The target is D,D-heptose 1,7-bisphosphate phosphatase from Candidatus Woesearchaeota.

Target sequence: MSKAIFLDRDGVINQEVQFVARPEEFHVLDNSILALKLLMGTDYKLIIITNQSGMGYGYYSEEDYQAVTNKMVKIFAEEGIVIDAIYHCPHRYEEKCDCRKPGTGMLDKAKKEFGIDYERSWFVGDKTSDIKAGENIGVKTILVLTGAGGKDGRYDVKPDFVAADFLEAVHFITTPK

Starting minibinder: QKFTEEDEVAIYIVLDLLEQTNGDYSKEFNEIMKGLEEGKDKEKLKKEYEKLQKKAPKMFEKEFDKVYERVFQ

Computed backbone of the complex, before any changes:
């Protein structure tokens, strides 16, 4: 069974701005590149789990989302970074999907696809919906203070660690306890 | 104030949209909704909401208006 780090995209990997709907709006955080490069030396599966409700509400298309994703993957390839999987939820609220965080549908798919051992795995996110999703599947959770920094305030959560950014989260994950 | 199921749907849609933006709008919106639910001063909360509507992203105007009509009439 594999250990994983589940990651939110916006606010963890890249700067959170008004909808990241086009490639020119996508800016990877310097410390997140460093964090991902450190993870390349480990056996963690790296799995991005991202809510993209703006698609369901019609603010941007699947083509727009794919263009941003292609830019991200290109930036990562230039830095020697490989992501094992990227899952997104494109639905609006009233569609009642199983995938939008804090729902676990994307995480359930990843567990099945990669044989994930949740006891050895982490969820790193900037929103309380991320931490709640991690709590719902029983992985360890880290709230980062980049992006929303937990200020979304939607869910009552108890992250296992609070980090200034993704780099500090990775240092915490990879330091022997 | 109790929220109906339809009120909650309208509220959740705004929260979903605000989660994808940069700013403090999500916290401010959520505090107003919690205040209504807890029975705090509705006229004060209405004025706070109207101020939020003016500064929130214009692209969400329809969704903000729907919540306003449902919870403040």
């Amino acid at each position: 069974m594999s250990k994983a780090i589940f990651l939110d995209r916006d606010g963890v990997i890249n700067q959170e701005v008004q909808f990241v709907a086009r490639p020119e709006e996508f800016h990877v955080l310097d410390n997140s590149i460093l964090a991902l490069k450190l993870l390349m030396g480990t056996d963690y599966k790296l799995i991005i789990i991202t809510n993209q409700s703006g698609m369901g509400y019609g603010y941007y298309s699947e083509e727009d989302y794919q263009a941003v994703t292609n830019k991200m993957v290109k930036i990562f390839a230039e830095e020697g970074i490989v992501i094992d999987a990227i899952y997104h939820c494109p639905h609006r609220y009233e569609e009642k999907c199983d995938c939008r965080k804090p729902g676990t549908g994307m995480l359930d798919k990843a567990k099945k696809e990669f044989g994930i051992d949740y006891e050895r795995s982490w969820f790193v996110g900037d929103k309380t919906s991320d931490i709640k999703a991690g709590e719902n599947i029983g992985v360890k959770t880290i709230l980062v203070l980049t992006g929303a920094g937990g200020k979304d305030g939607r869910y009552d959560v108890k992250p296992d660690f609070v980090a200034a950014d993704f780099l500090e989260a990775v240092h915490f994950i990879t330091t022997p306890k | 104030q109790k929220f109906t199921e339809e009120d909650e749907v309208a509220i959740y849609i705004v929260l979903d949209l605000l989660e994808q933006t940069n700013g403090d709008y999500s916290k401010e919106f959520n505090e107003i909704m919690k205040g209504l639910e807890e029975g705090k001063d509705k006229e004060k909360l209405k004025k706070e909401y109207e101020k939020l509507q003016k500064k929130a992203p214009k692209m969400f105007e329809k969704e903000f208006d729907k919540v306003y009509e449902r919870v403040f009439q």

All structures and changes in binding described here were computed, not measured.

## Q20→G and E63→K

Binder Q20 lay against target F19, Q52 and S53 and hydrogen-bonded to the G54 backbone, while binder E63 only grazed target Y59. With both swaps, the variant was predicted to bind more loosely than its parent, the starting design. G20 scarcely reached the target, K63 made no lasting contact, and binder D16 lost its salt bridge to target R154. Neither swap could be blamed individually.

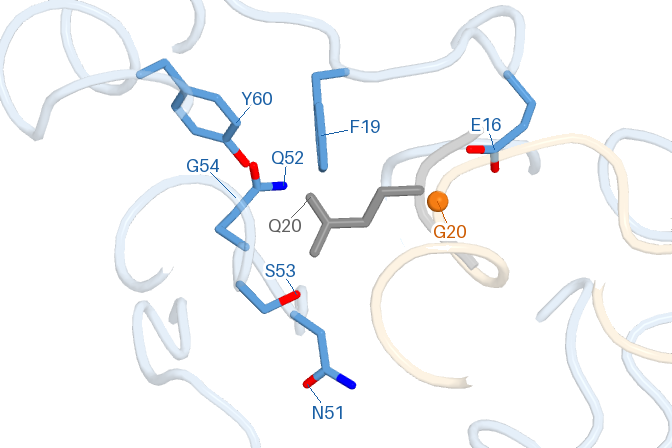
Q20→G near target F19, Q52, S53 and G54, with the old side chain gray, the new one orange and target residues blue. Each close-up shows one of several predicted models, with close polar atoms joined by dashes; the text counts only contacts that most of the models share.

## E19→Q

Binder E19 rested on target K127 and formed a salt bridge with R154, though it also sat near the like-charged D152. The swap severely compromised predicted affinity, and the complex could not be modelled reliably. Glutamine keeps the shape but drops the charge, so attraction to the basic residues probably outweighed any repulsion.

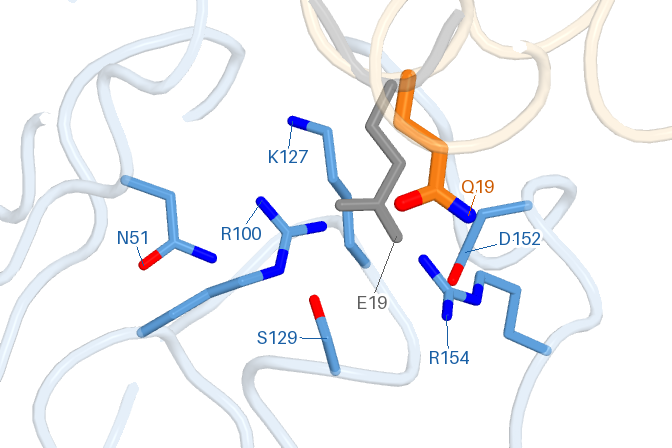
E19→Q among target K127, D152 and R154.

## L17→K

Binder L17, in the first helix, leaned on target Y57 and Y59. In the prediction, lysine seemed to hurt binding badly. No dependable arrangement emerged, perhaps because a charged, flexible side chain is a poor substitute for leucine against aromatic rings.

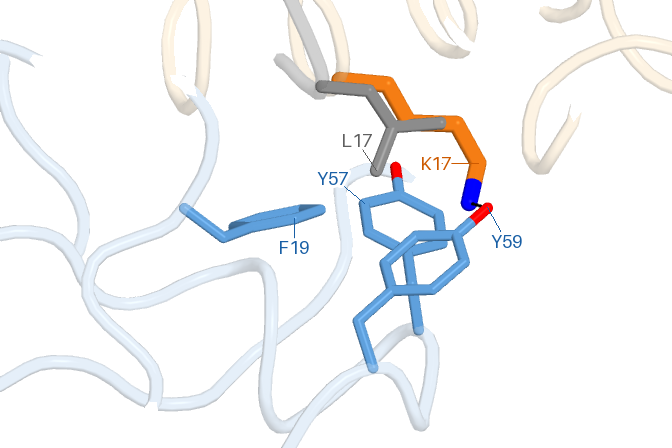
L17→K beside target Y57 and Y59.

## N22→R

Binder N22, in the loop after the first helix, touched target E16. The arginine variant was predicted to perform on par with the parent, which was retained. R22 also touched E16 but formed no salt bridge, which may be why the added charge brought nothing.

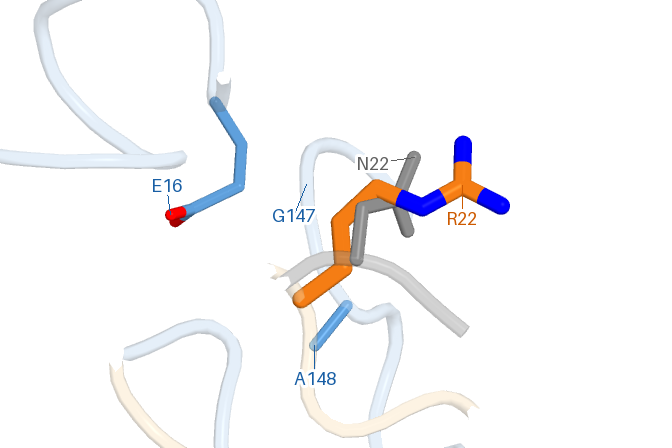
N22→R near target E16, with the old binder laid onto the new pose.

## T21→N and F60→H

Binder T21 brushed target E16, V17 and Q18, and the binder's loop residue F60 sat against target F19 and Y59. The double swap gave a looser predicted binder, with no trustworthy placement on the target. A more polar ring may suit that aromatic patch poorly, but the effects of the swaps could not be separated.

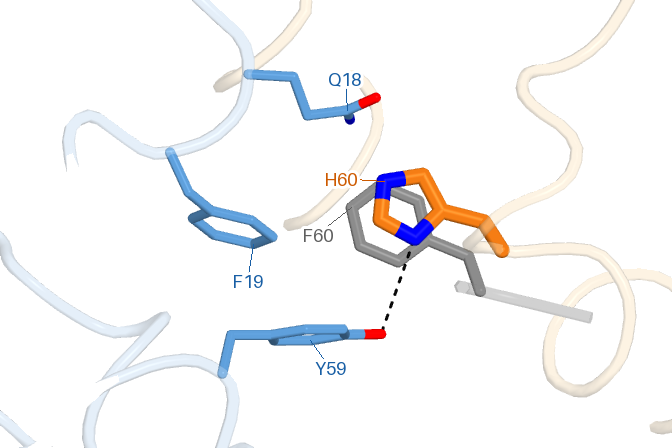
F60→H beside target F19 and Y59.

## Y12→N and Q20→E

Binder Y12 lay against target Y93 and R154, and binder Q20 met target F19 and the Q52–G54 stretch. Together the swaps greatly boosted predicted affinity, and this variant became the parent.

N12 kept the Y93 contact and hydrogen-bonded to R154. E20 retained the glutamine's contacts, reached target N51 and added a hydrogen bond to the S53 backbone. Binder D16 moved from target Y57 toward Y93. The new polar bonds plausibly helped, though this comparison could not divide the credit.

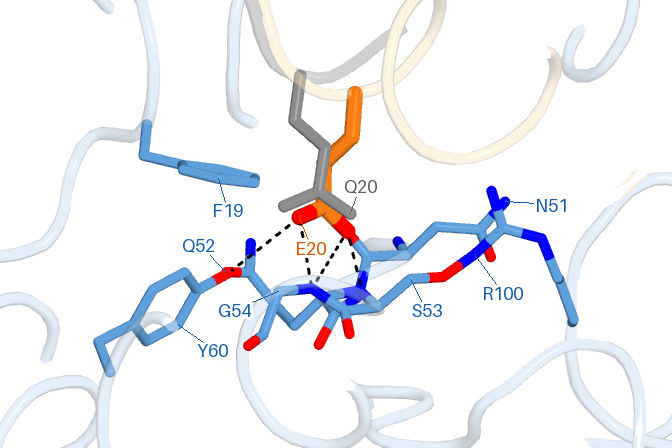
Q20→E among target F19, N51, Q52, S53 and G54.

## V9→I

Binder V9, early in the first helix, touched target Y93. Isoleucine looked binding-neutral in the model and was not carried forward. I9 met the same ring, while binder I13 lost contact with target E94. The extra carbon apparently found nothing useful to fill.

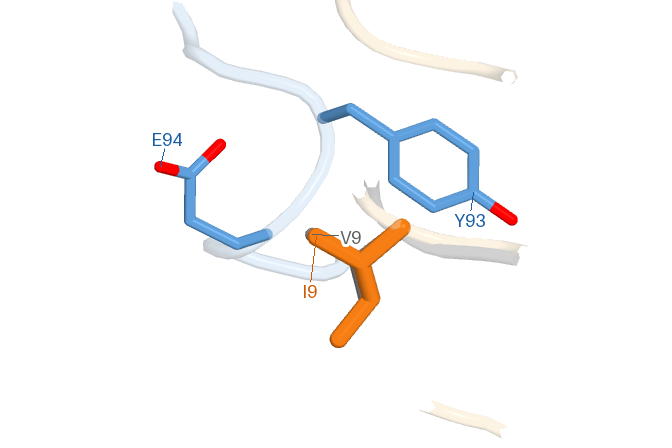
V9→I near target Y93 and E94.

## D16→K

Binder D16 contacted target Y93 and formed salt bridges with R100 and R154. The lysine variant performed far worse than the parent in the prediction, and no credible complex was obtained. Reversing the charge between these arginines would be expected to turn attraction into repulsion.

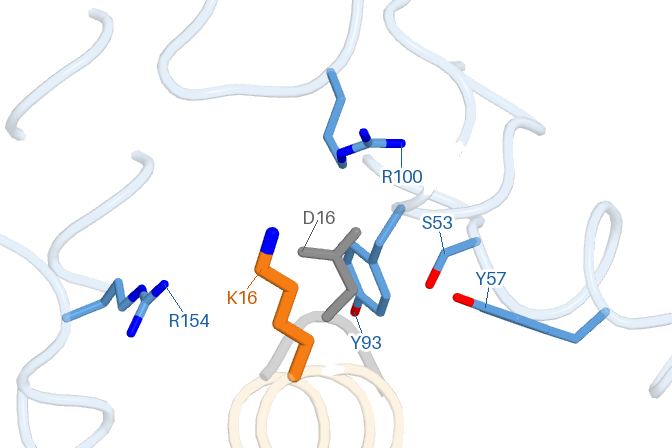
D16→K among target Y93, R100 and R154.

## S26→K

Binder S26, in the second helix, sat against target D152. Lysine made a much looser predicted binder, whose position on the target was uncertain. Although it might have paired with the aspartate, a long side chain may simply not fit where serine did.

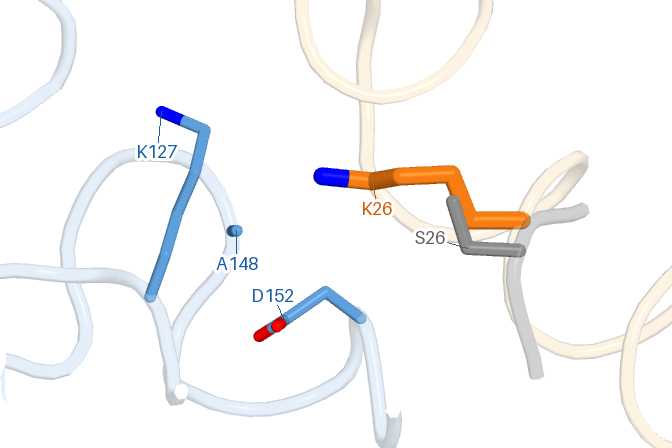
S26→K near target K127, A148 and D152.

## L15→V and E20→D

Binder L15 touched target R154, and binder E20 hydrogen-bonded to the backbone of target S53 and G54. The paired swaps sharply reduced predicted affinity.

V15 still touched R154, but the shorter D20 lost the backbone bonds and ended up near the acidic target E16. Binder D16 and E19 both lost their salt bridges to R154. A misplaced charge is one possible cause, and valine's poor fit in helices is another.

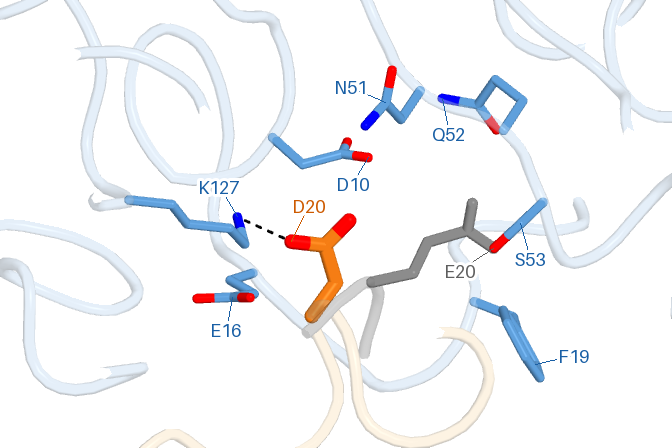
E20→D near target E16, F19, Q52 and S53.

## N30→R

Binder N30, in the second helix, made only glancing contact with target G153 and R154. Arginine appeared to leave predicted binding about the same, so the parent stood. R30 settled against both residues and hydrogen-bonded to the D152 and G153 backbone. However, binder S26 and K27 let go of D152, so gains and losses may have cancelled.

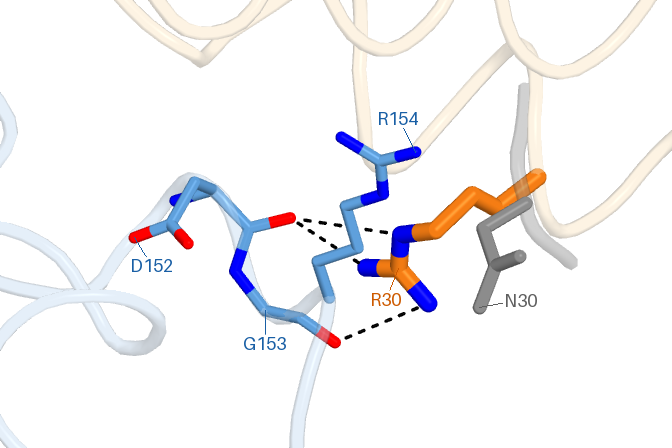
N30→R beside target D152, G153 and R154.

## E20→G

Binder E20 lay against target F19 and N51–S53, bonding to the backbone there. The glycine variant was predicted to do about as well as the parent and was not kept.

G20 made almost no contact, while binder D16 regained its hydrogen bond to target Y57 and binder N22 reached target G147. These shifts may have compensated. The glutamate thus looked dispensable, and the earlier losses from double swaps at this position could not simply be ascribed to its missing contacts.

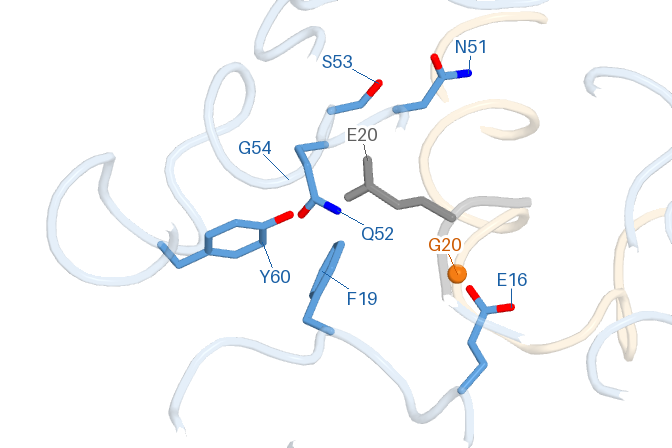
E20→G near target F19, N51, S53 and G54.

## E19→Q with N12 and E20 present

In this parent, binder E19 hydrogen-bonded to target S129 as well as touching K127 and pairing with R154. Glutamine again gave a looser predicted binder, though the loss was smaller than in the starting design. Q19 stayed against K127 and hydrogen-bonded to D152 and R154. Neutral hydrogen bonds apparently could not replace the salt bridge.

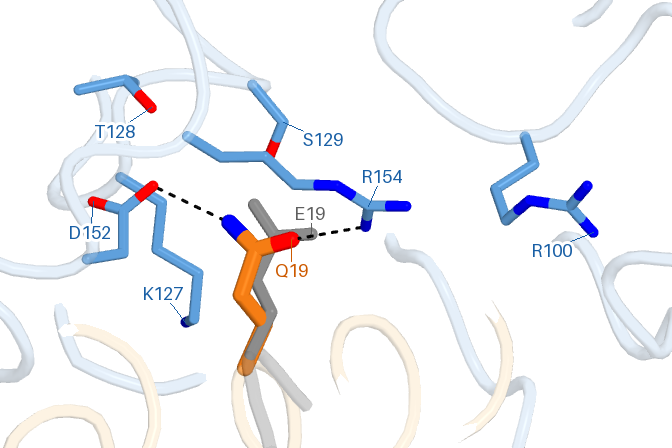
E19→Q among target K127, S129, D152 and R154.

## L15→A

Binder L15 rested against target R154, one helical turn from N12. Alanine raised predicted affinity, and the variant became the parent.

A15 still touched R154, and binder N30 now lay against it too, while binder E19 lost contact with target K127. A small residue that favors helices may leave the arginine more room among its polar partners, which the branched leucine and valine might not.

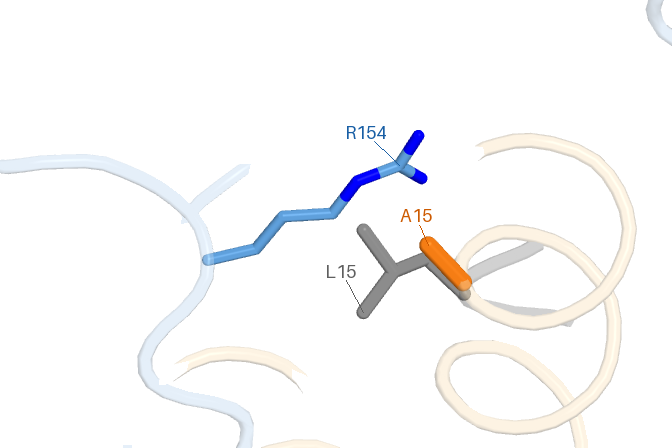
L15→A beside target R154.

## L17→K with N12, A15 and E20 present

Binder L17 still lay against target Y57 and Y59. Lysine again seemed to hurt predicted binding, though less severely than before. K17 touched Y57 and hydrogen-bonded to Y59, but binder M59 lost its backbone bond to that tyrosine and binder E19 lost a salt bridge to target R100. Lysine's hydrocarbon stem probably replaced leucine only in part.

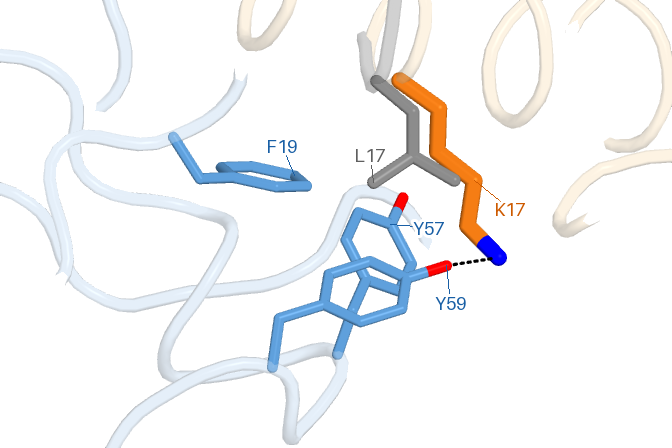
L17→K near target F19, Y57 and Y59.

## N12→Y

Binder N12 touched target Y93 and hydrogen-bonded to R154. With the original tyrosine restored, the variant was predicted to perform worse than the parent. Y12 kept Y93 but lost the hydrogen bond, and binder A15 also came away from R154. This isolated a benefit of asparagine, suggesting that it contributed to the earlier joint gain with E20.

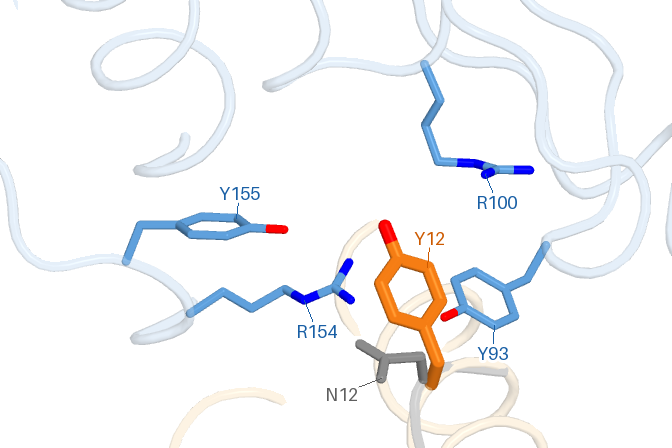
N12→Y near target Y93 and R154.

## L17→A

This swap trimmed the binder leucine that contacted target Y57 and Y59. The result was a far looser predicted binder. A17 kept no stable contact with the target. Together with the lysine variants, this suggested that the tyrosines need both bulk and nonpolar character opposite them.

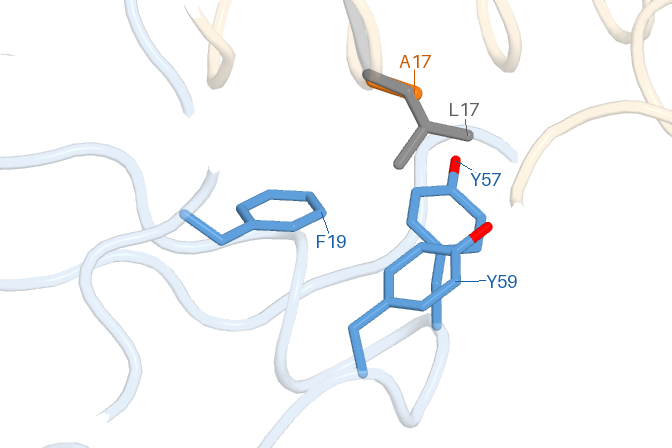
L17→A beside target Y57 and Y59.

## K27→G

Binder K27, in the second helix, formed a backbone-to-backbone hydrogen bond with target D152. Glycine improved predicted affinity and was kept.

G27 only skimmed target K151 and D152, and binder S26 lost its bond to the D152 backbone. Elsewhere, binder K34 gained a salt bridge to target D156, E19 returned to target K127, and E20 met target Q52. Removing a positive charge near K151 may have let the binder settle better, but the local contacts did not explain the gain.

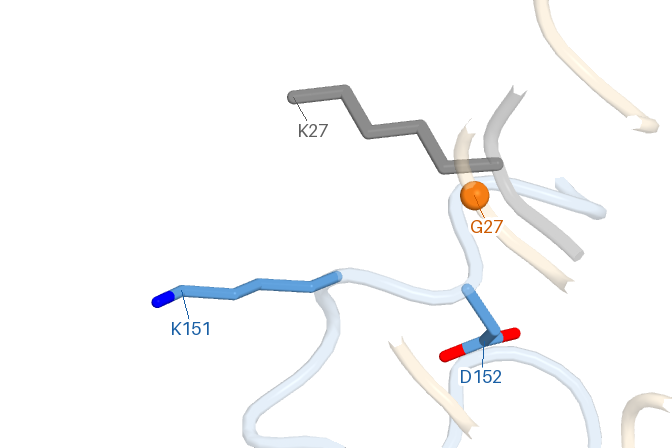
K27→G near target K151 and D152.

## The resulting design

The best design carried Y12→N, L15→A, Q20→E and K27→G. It was predicted to bind far better than the starting design, with a confidently modelled interface.

Its sequence: QKFTEEDEVAINIVADLLEETNGDYSGEFNEIMKGLEEGKDKEKLKKEYEKLQKKAPKMFEKEFDKVYERVFQ

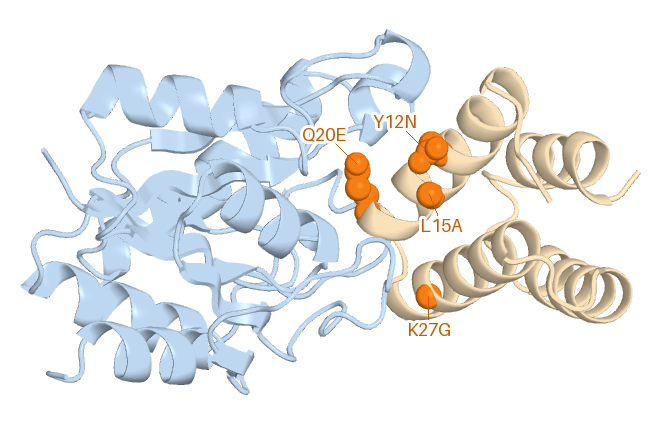
The whole final complex, with the target pale blue, the binder pale orange and side chains that differ from the start as orange spheres.

## What the target wants

The predictions favored a first helix with acidic side chains at binder positions 16 and 19, facing target R100 and R154, and a bulky nonpolar residue at 17 against target Y57 and Y59. Binder M59 and F60 covered the neighboring patch of target F19 and Y59, although neither was tested alone. Around target R154, smaller residues did better, with asparagine at binder 12 to hydrogen-bond and alanine at 15.

Near the target's K151–D152 loop, the predictions favored serine over lysine at binder 26 and glycine over lysine at 27. Binder positions 9, 22 and 30 tolerated the larger residues tried, without benefit. Glutamate at 20 was well connected, reaching target S53 and R100 in the best design, yet glycine had matched it in an earlier parent.

The modelled results argued against reversing the charge at binder 16, neutralizing 19, charging or shrinking 17, and combining valine at 15 with aspartate at 20.